The starting design is a 125-residue nanobody that sits against a largely helical patch of an HPt domain-containing protein from Gemmiger. All structures and binding effects described here are predicted by computation, and none has been measured in a laboratory. Residues are numbered sequentially along each chain, not by an antibody scheme.

Target sequence: MEIQQICSLLEIDWQACVSRFSGNEGLYRRFLFRFPQDETWEQLARAWEQQDIPGVERGAHTLKGIAANLGLARLQADSAAVVDAVRAGRTEELPALMEQLTASCRLAREILSQPVD

Starting nanobody: QVQLVESGGGSVQAGGSLRLSCAASGYTDDISAYGWFRQAPGKEREGVAALHLLYGSAYYADSVKGRFTVSLDNAKNTVYLQMNSLKPEDTALYYCAAREISFSKELPPSKYNYWGQGTQVTVSA

This is the structural model for those sequences.
């Protein structure tokens, strides 16, 4: 898969991300393509299955930070929505918000697991 | 395999400055953080400063905040520790360390995969 396709599918502003890494494109690429191996998603998914709401907040907050630094805008927004809902006590919203977060995280992990040309 | 070679140690009077360098070579594209550690005779090794490359954050021990600055020159794969306003208590063997790629913000000594041999810093009263 070409970098341009990845950026289109994940809505990545490549130059903004490289600039965030002080022009070190190689370092950005390595973190970006290592994202599917990060354990945060599995930890968050497990917390949600167990209805561990503090664990959901911690996992979503971590994922938000990772997504922000990698330029994964959808994942960042979906993670932030979960954090905000937990902090506001709006737990009735979590099933729908977790469904959205799960979809954006799985999409990002799937796309970033593909071979890159 | 990453190799780390420290340099820039030496003797200086209290109030002086030194800049330590740590040249990294090998598979450095896999590094997520660099750290500086020190060990004085009869004491345990302690963290001094660290730089996390994903988050762009620097950490400092309370004893060195405001006096020490960690930085990275990506082009040279070289990490620096600028040490100003040195005190006799800063006398130690200083080590550079590097951590393989990870998204964790925690940088305890046990998470560093590669270590240099150390460079001596001696601060006289």
């Amino acid at each position: 898969m070409e970098i341009q396709q990845i950026c289109s599918l994940l809505e990545i502003d490549w130059q903004a991300c490289v600039s965030r890494f002080s022009g070190n494109e190689g370092l950005y690429r390595r973190f970006l393509f290592r994202f599917p191996q990060d354990e945060t998603w599995e930890q968050l998914a497990r917390a949600w299955e167990q209805q561990d709401i503090p664990g959901v907040e911690r996992g979503a907050h971590t994922l938000k930070g990772i997504a922000a630094n990698l330029g994964l805008a959808r994942l960042q927004a979906d993670s932030a929505a979960v954090v905000d809902a937990v902090r506001a006590g709006r737990t009735e919203e979590l099933p729908a918000l977790m469904e959205q977060l799960t979809a954006s995280c799985r999409l990002a992990r799937e796309i970033l697991s593909q071979p890159v040309d | 395999q990453v190799q780390l070679v420290e340099s820039g140690g030496g003797s200086v009077q209290a109030g002086g400055s030194l800049r330590l360098s740590c040249a990294a070579s090998g598979y450095t594209d896999d590094i997520s953080a660099y750290g500086w550690f020190r060990q004085a005779p009869g004491k345990e090794r302690e963290g001094v400063a660290a730089l996390h490359l994903l988050y762009g954050s620097a950490y400092y021990a309370d004893s060195v905040k405001g006096r020490f600055t960690v930085s990275l020159d990506n082009a040279k794969n070289t990490v620096y520790l600028q040490m100003n306003s040195l005190k006799p208590e800063d006398t130690a063997l200083y080590y550079c360390a590097a951590r393989e790629i990870s998204f964790s913000k925690e940088l305890p000594p046990s998470k560093y995969n590669y270590w240099g041999q150390g460079t001596q810093v001696t601060v006289s009263a």

In CDR1, binder D29 hydrogen-bonds to target R30 through the backbone, D30 forms salt bridges with target R30 and R34, and S32 lies against target F31. In CDR2, binder L53 rests on target L27, and L54 meets target F21, F31 and N69. CDR3 contributes I101 and F103, which both touch target F31 and R34, with F103 extending to target F35, D38 and I66. Framework residue N74 hydrogen-bonds to target N24. Each round mutates the incumbent, the best design so far, and is compared with it.

Round 1 tests I101V, shortening a binder side chain that lies across target R30, F31 and R34. The modelled interaction gets weaker, and the starting design stays. Valine keeps F31 and R34 and gains a backbone hydrogen bond to the latter, but no longer reaches R30. The missing methyl group probably costs more in packing than the bond returns.

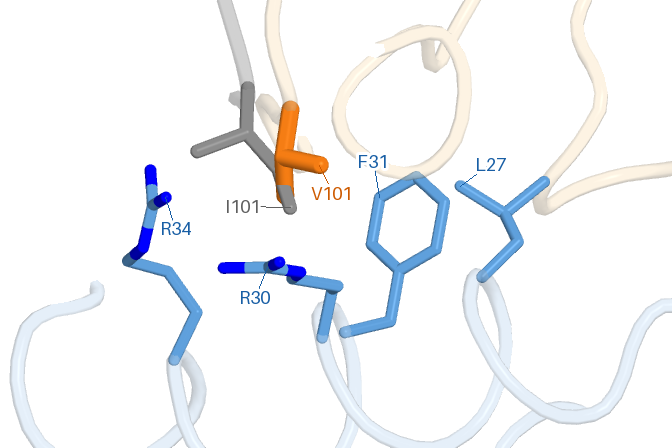
Binder mutation I101V beside target L27, R30, F31 and R34, with the old side chain gray, the new one orange and target residues blue. These views use one predicted model apiece and draw its polar contacts as dashes; the text follows the consensus of the predictions, so the two can differ.

Round 2 pairs L53V with L54V. The first leucine touches target L27, and the second target F21, F31 and N69. The pair is predicted to be severely damaging and is dropped. No reliable binding arrangement emerges. Shorter, β-branched side chains may fail to reach the hydrophobic surface, though neither mutation is tested alone.

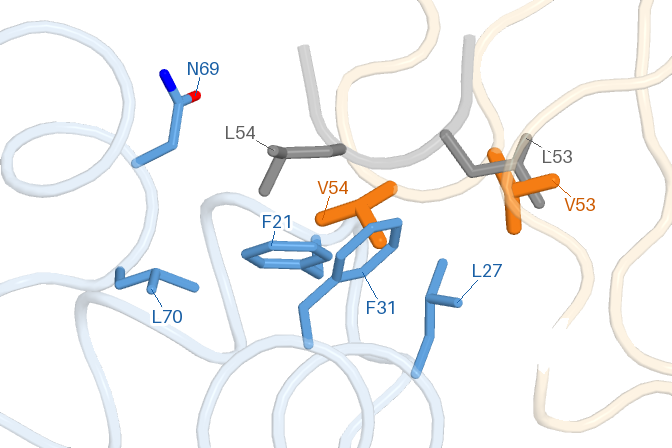
L53V and L54V, laid onto the earlier design's pose, with target F21, L27, F31, N69 and L70.

Round 3 combines A33S, at a binder position with no lasting target contact, and L53F, at the leucine resting on target L27. This variant ranks higher and becomes the incumbent. S33 stays out of contact and F53 keeps L27, while binder H52 now meets target F31 and binder L54 adds target L70. The larger ring may seat CDR2 more snugly, but an indirect contribution from the serine cannot be excluded.

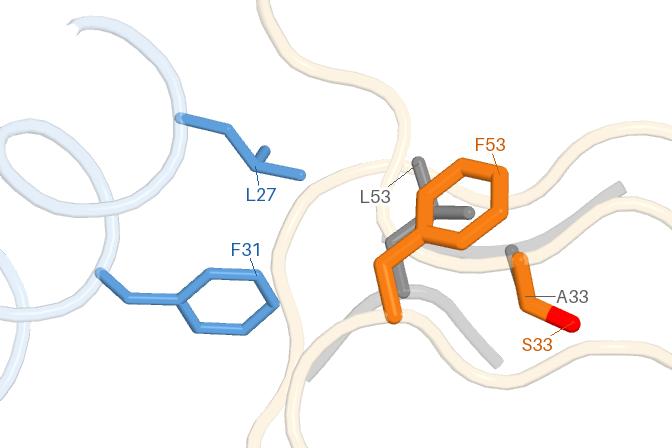
L53F and A33S with target L27 and F31.

Round 4 introduces L54V and I101D. Binder L54 now touches target F21, F31, N69 and L70, and binder I101 touches target F31 and R34. The variant falls far behind in the prediction and is discarded, with no dependable placement on the target. Aspartate might seem a partner for R34, but it also brings charge against a phenyl ring, and the shortened residue 54 could equally be responsible.

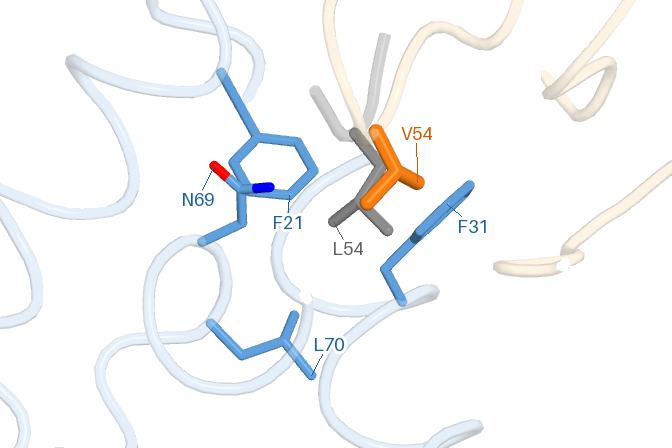
L54V with target F21, F31, N69 and L70.

In round 5, S102T alters a CDR3 serine that only grazes target F31. The mutation is predicted to be tolerated, with no clear gain, and is not kept. Threonine makes the same marginal contact, so its extra methyl group apparently finds little to do.

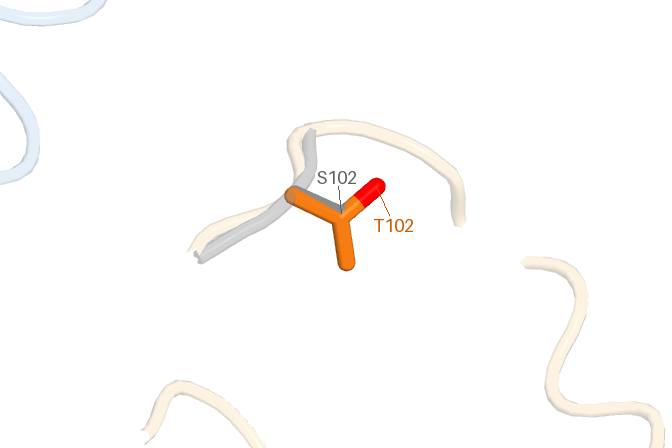
S102T, with no target residue close enough to be drawn.

Round 6 makes the mutations D29N, L54F and Y55K. Binder D29 lies against target R30, L54 occupies its site among target F21, F31, N69 and L70, and Y55 brushes target G65, I66 and N69. Together they are predicted to impair binding greatly, and the incumbent stands. The complex can no longer be modelled with confidence. Crowding at position 54 is plausible, as is a poorer charge match to the target's arginines once an acid is removed and a lysine added.

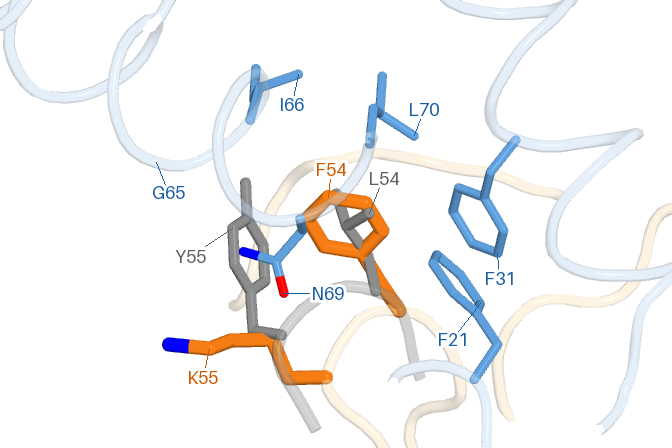
L54F and Y55K with target F21, F31, G65, I66, N69 and L70.

Round 7 tries D29E, lengthening the binder acid that touches target R30 and bonds to it through the backbone. The variant ranks about level with the incumbent, which is retained. Glutamate preserves both interactions, as might be expected when the charge is unchanged and the hydrogen bond involves the main chain.

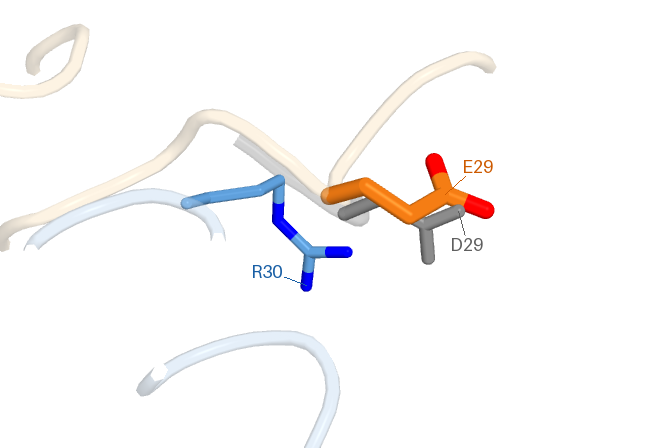
D29E with target R30.

Round 8 applies L54Y alone, replacing the binder leucine that contacts target F21, F31, N69 and L70. The modelled interaction gets much weaker, so the leucine stays. The nanobody has no convincing position on the target. A long, rigid ring with a polar tip probably fits poorly where a compact aliphatic side chain sits.

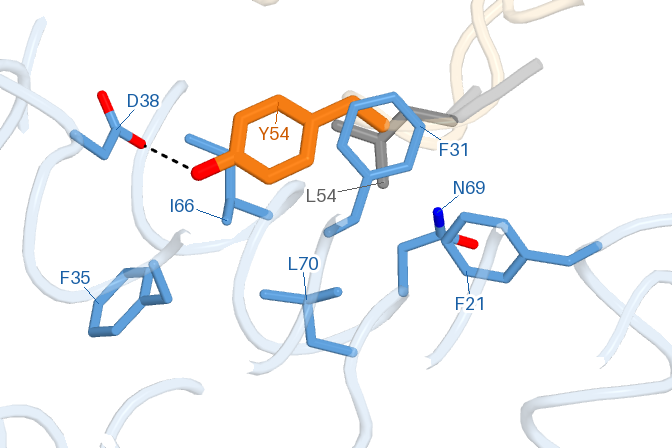
L54Y with nearby target residues including F21, F31, I66, N69 and L70.

Round 9 makes the same kind of substitution in CDR3 with I101Y, where the isoleucine lies on target F31 and R34. This is predicted to be highly damaging and is not adopted. The model settles on no trustworthy complex. Tyrosine can pair well with arginine or phenylalanine, but the space here may be too confined for it.

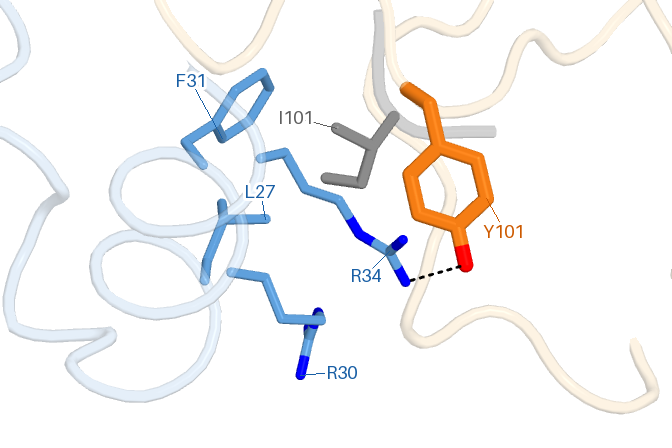
I101Y with target L27, R30, F31 and R34.

In round 10, S32G removes a CDR1 side chain that sits against target F31. The mutation is predicted to be advantageous and is carried forward. Glycine only skims F31, but binder F53 now reaches that ring, while binder L54 loses its contact with target F21. Removing a small polar group may let the neighbouring hydrophobic residues close around F31, and added backbone flexibility could also help.

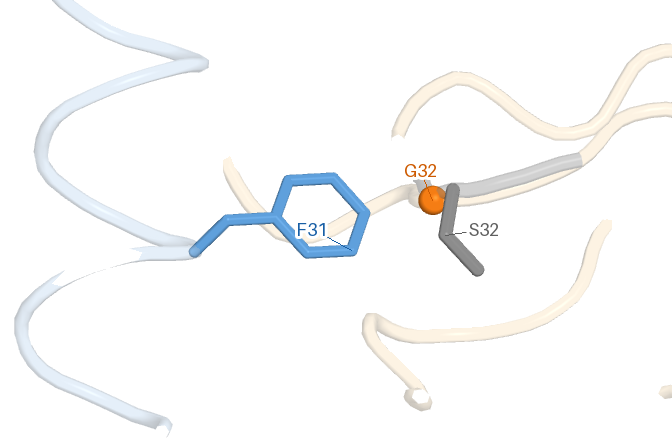
S32G with target F31.

Round 11 rewrites a stretch of CDR2 with F53M, L54Y and Y55F. Binder F53 spans target L27 and F31, L54 touches target F31, N69 and L70, and Y55 lightly contacts target I66 and N69. The variant ranks far lower and is set aside.

Here the new contacts can be examined. M53 keeps only L27, and F55 has no steady contact. Y54 meets F21, F31 and N69 and hydrogen-bonds to N69, but lacks the contact with L70. Elsewhere, binder D30 loses its salt bridge to target R34, binder H52 leaves target F31, and binder F103 leaves R34. The new hydrogen bond thus seems to come with a disturbance across all the loops.

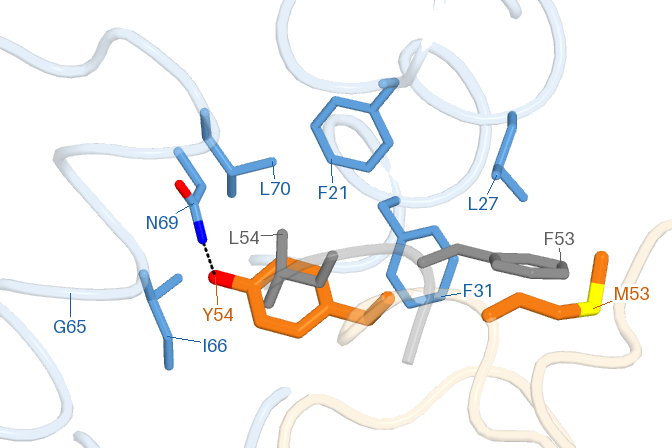
L54Y and F53M with target residues including F21, L27, F31, N69 and L70.

Round 12 couples L54T with I101W. In the incumbent, binder L54 contacts target F31, N69 and L70, and binder I101 contacts target R30, F31 and R34. Predicted binding is sharply impaired, and both mutations are rejected. No credible pose is found. Threonine offers less hydrophobic surface and tryptophan demands much more room, so either could spoil the fit around F31.

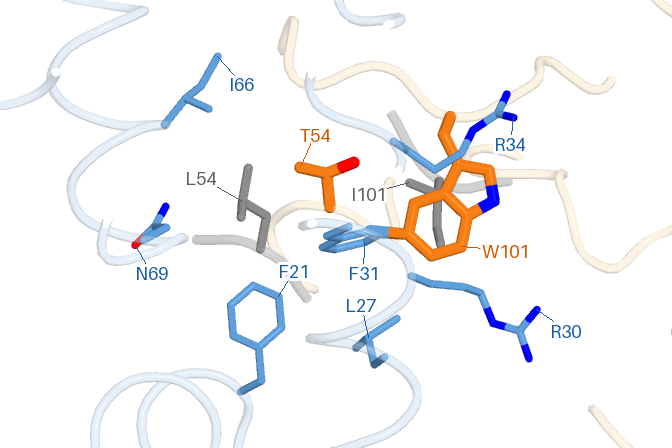
I101W and L54T with target residues including R30, F31, R34 and N69.

Round 13 tests Y55L and I101K, changing the binder tyrosine at the fringe of target I66 and N69 and the isoleucine against target R30, F31 and R34. The incumbent comes out far ahead in the prediction and remains. The variant's placement is too uncertain to assign contacts. Lysine would put positive charge beside the target's arginines, a likely penalty, although the share due to Y55L is unknown.

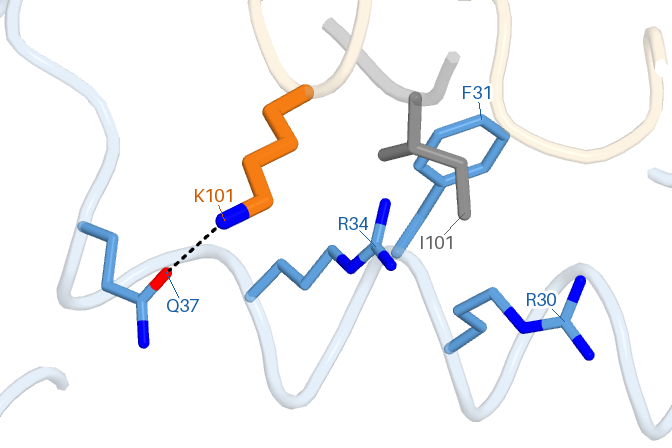
I101K with target R30, F31, R34 and Q37.

Round 14 brings together F53Y, L54W and I101L. All the original residues touch target F31, with binder F53 also on target L27, L54 on N69 and L70, and I101 on R30 and R34. The combination ranks much lower and is not retained. It yields no well-defined complex. Tryptophan at 54 is the most drastic change and a likely cause, which leaves the milder substitutions at 53 and 101 unresolved.

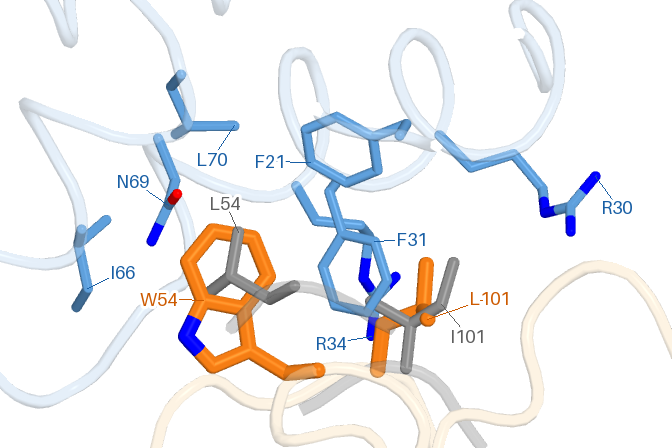
L54W and I101L with target residues including R30, F31, R34, N69 and L70.

Round 15 tests L54K by itself, at the binder leucine lodged against target F31, N69 and L70. The modelled interaction becomes far weaker, and the incumbent is unchanged. Again no reliable arrangement is obtained. Lysine has a hydrocarbon stem, but it lacks leucine's branched shape, and its charge would probably be costly to bury here.

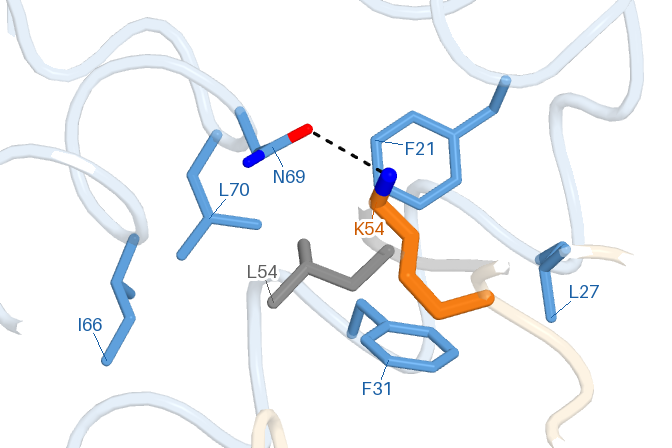
L54K with target F21, L27, F31, I66, N69 and L70.

Round 16 introduces G56N in CDR2 together with P108R and N113D in CDR3. None of the original residues is in steady contact with the target. The set is predicted to improve binding and becomes the incumbent. The new residues also stay clear of the target, and the only contact change is that binder F103 gives up a contact with target L70. The contacts do not explain the gain, and no single mutation can be credited.

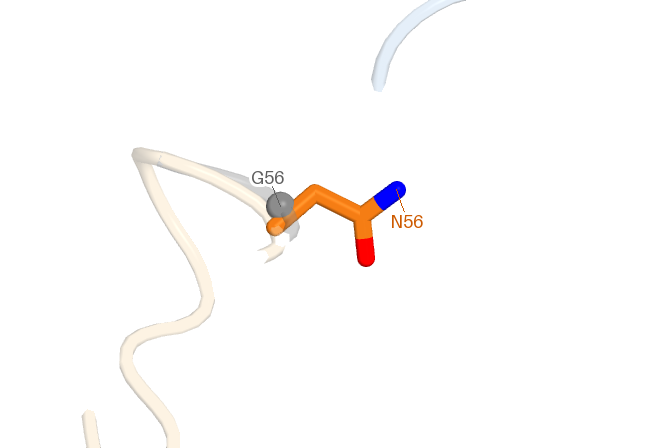
G56N, with no target residue near enough to be drawn.

The best design overall is the round 16 variant, carrying S32G, A33S, L53F, G56N, P108R and N113D. It ranks far higher than the starting design, and its interface is predicted with confidence.

Final nanobody: QVQLVESGGGSVQAGGSLRLSCAASGYTDDIGSYGWFRQAPGKEREGVAALHFLYNSAYYADSVKGRFTVSLDNAKNTVYLQMNSLKPEDTALYYCAAREISFSKELRPSKYDYWGQGTQVTVSA

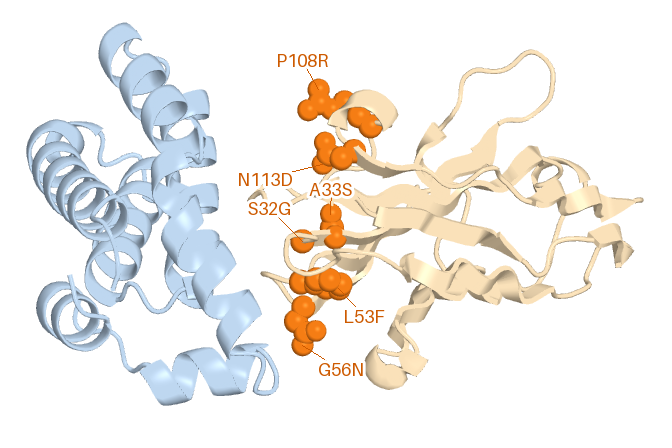
The final complex, with the target pale blue, the binder pale orange and side chains that differ from the start shown as orange spheres.

The predictions favor a binder that surrounds target F31 with closely fitted, mostly hydrophobic side chains. Binder H52, F53, L54, I101 and F103 all touch that ring. Leucine is preferred at 54, where it also meets target N69 and L70, and isoleucine at 101, where it lies along target R30 and R34 and makes a backbone hydrogen bond to R34. Phenylalanine at 53, introduced alongside A33S, links target L27 to F31, and glycine is favored over serine at 32. Binder F103 extends the interface to target R34, F35, D38 and I66, although no alternative is tested there.

At the edge, the models retain acidic residues facing target R30. Binder D30, also never varied, supplies the salt bridge, and position 29 accepts aspartate or glutamate. Position 102 tolerates serine or threonine. The predictions argue most strongly against changing size or adding charge at 54 and 101. Tyrosine at either position and lysine at 54 are each severely damaging in the models, even the small step to valine at 101 is unfavorable, and every combination that alters either position ranks far lower.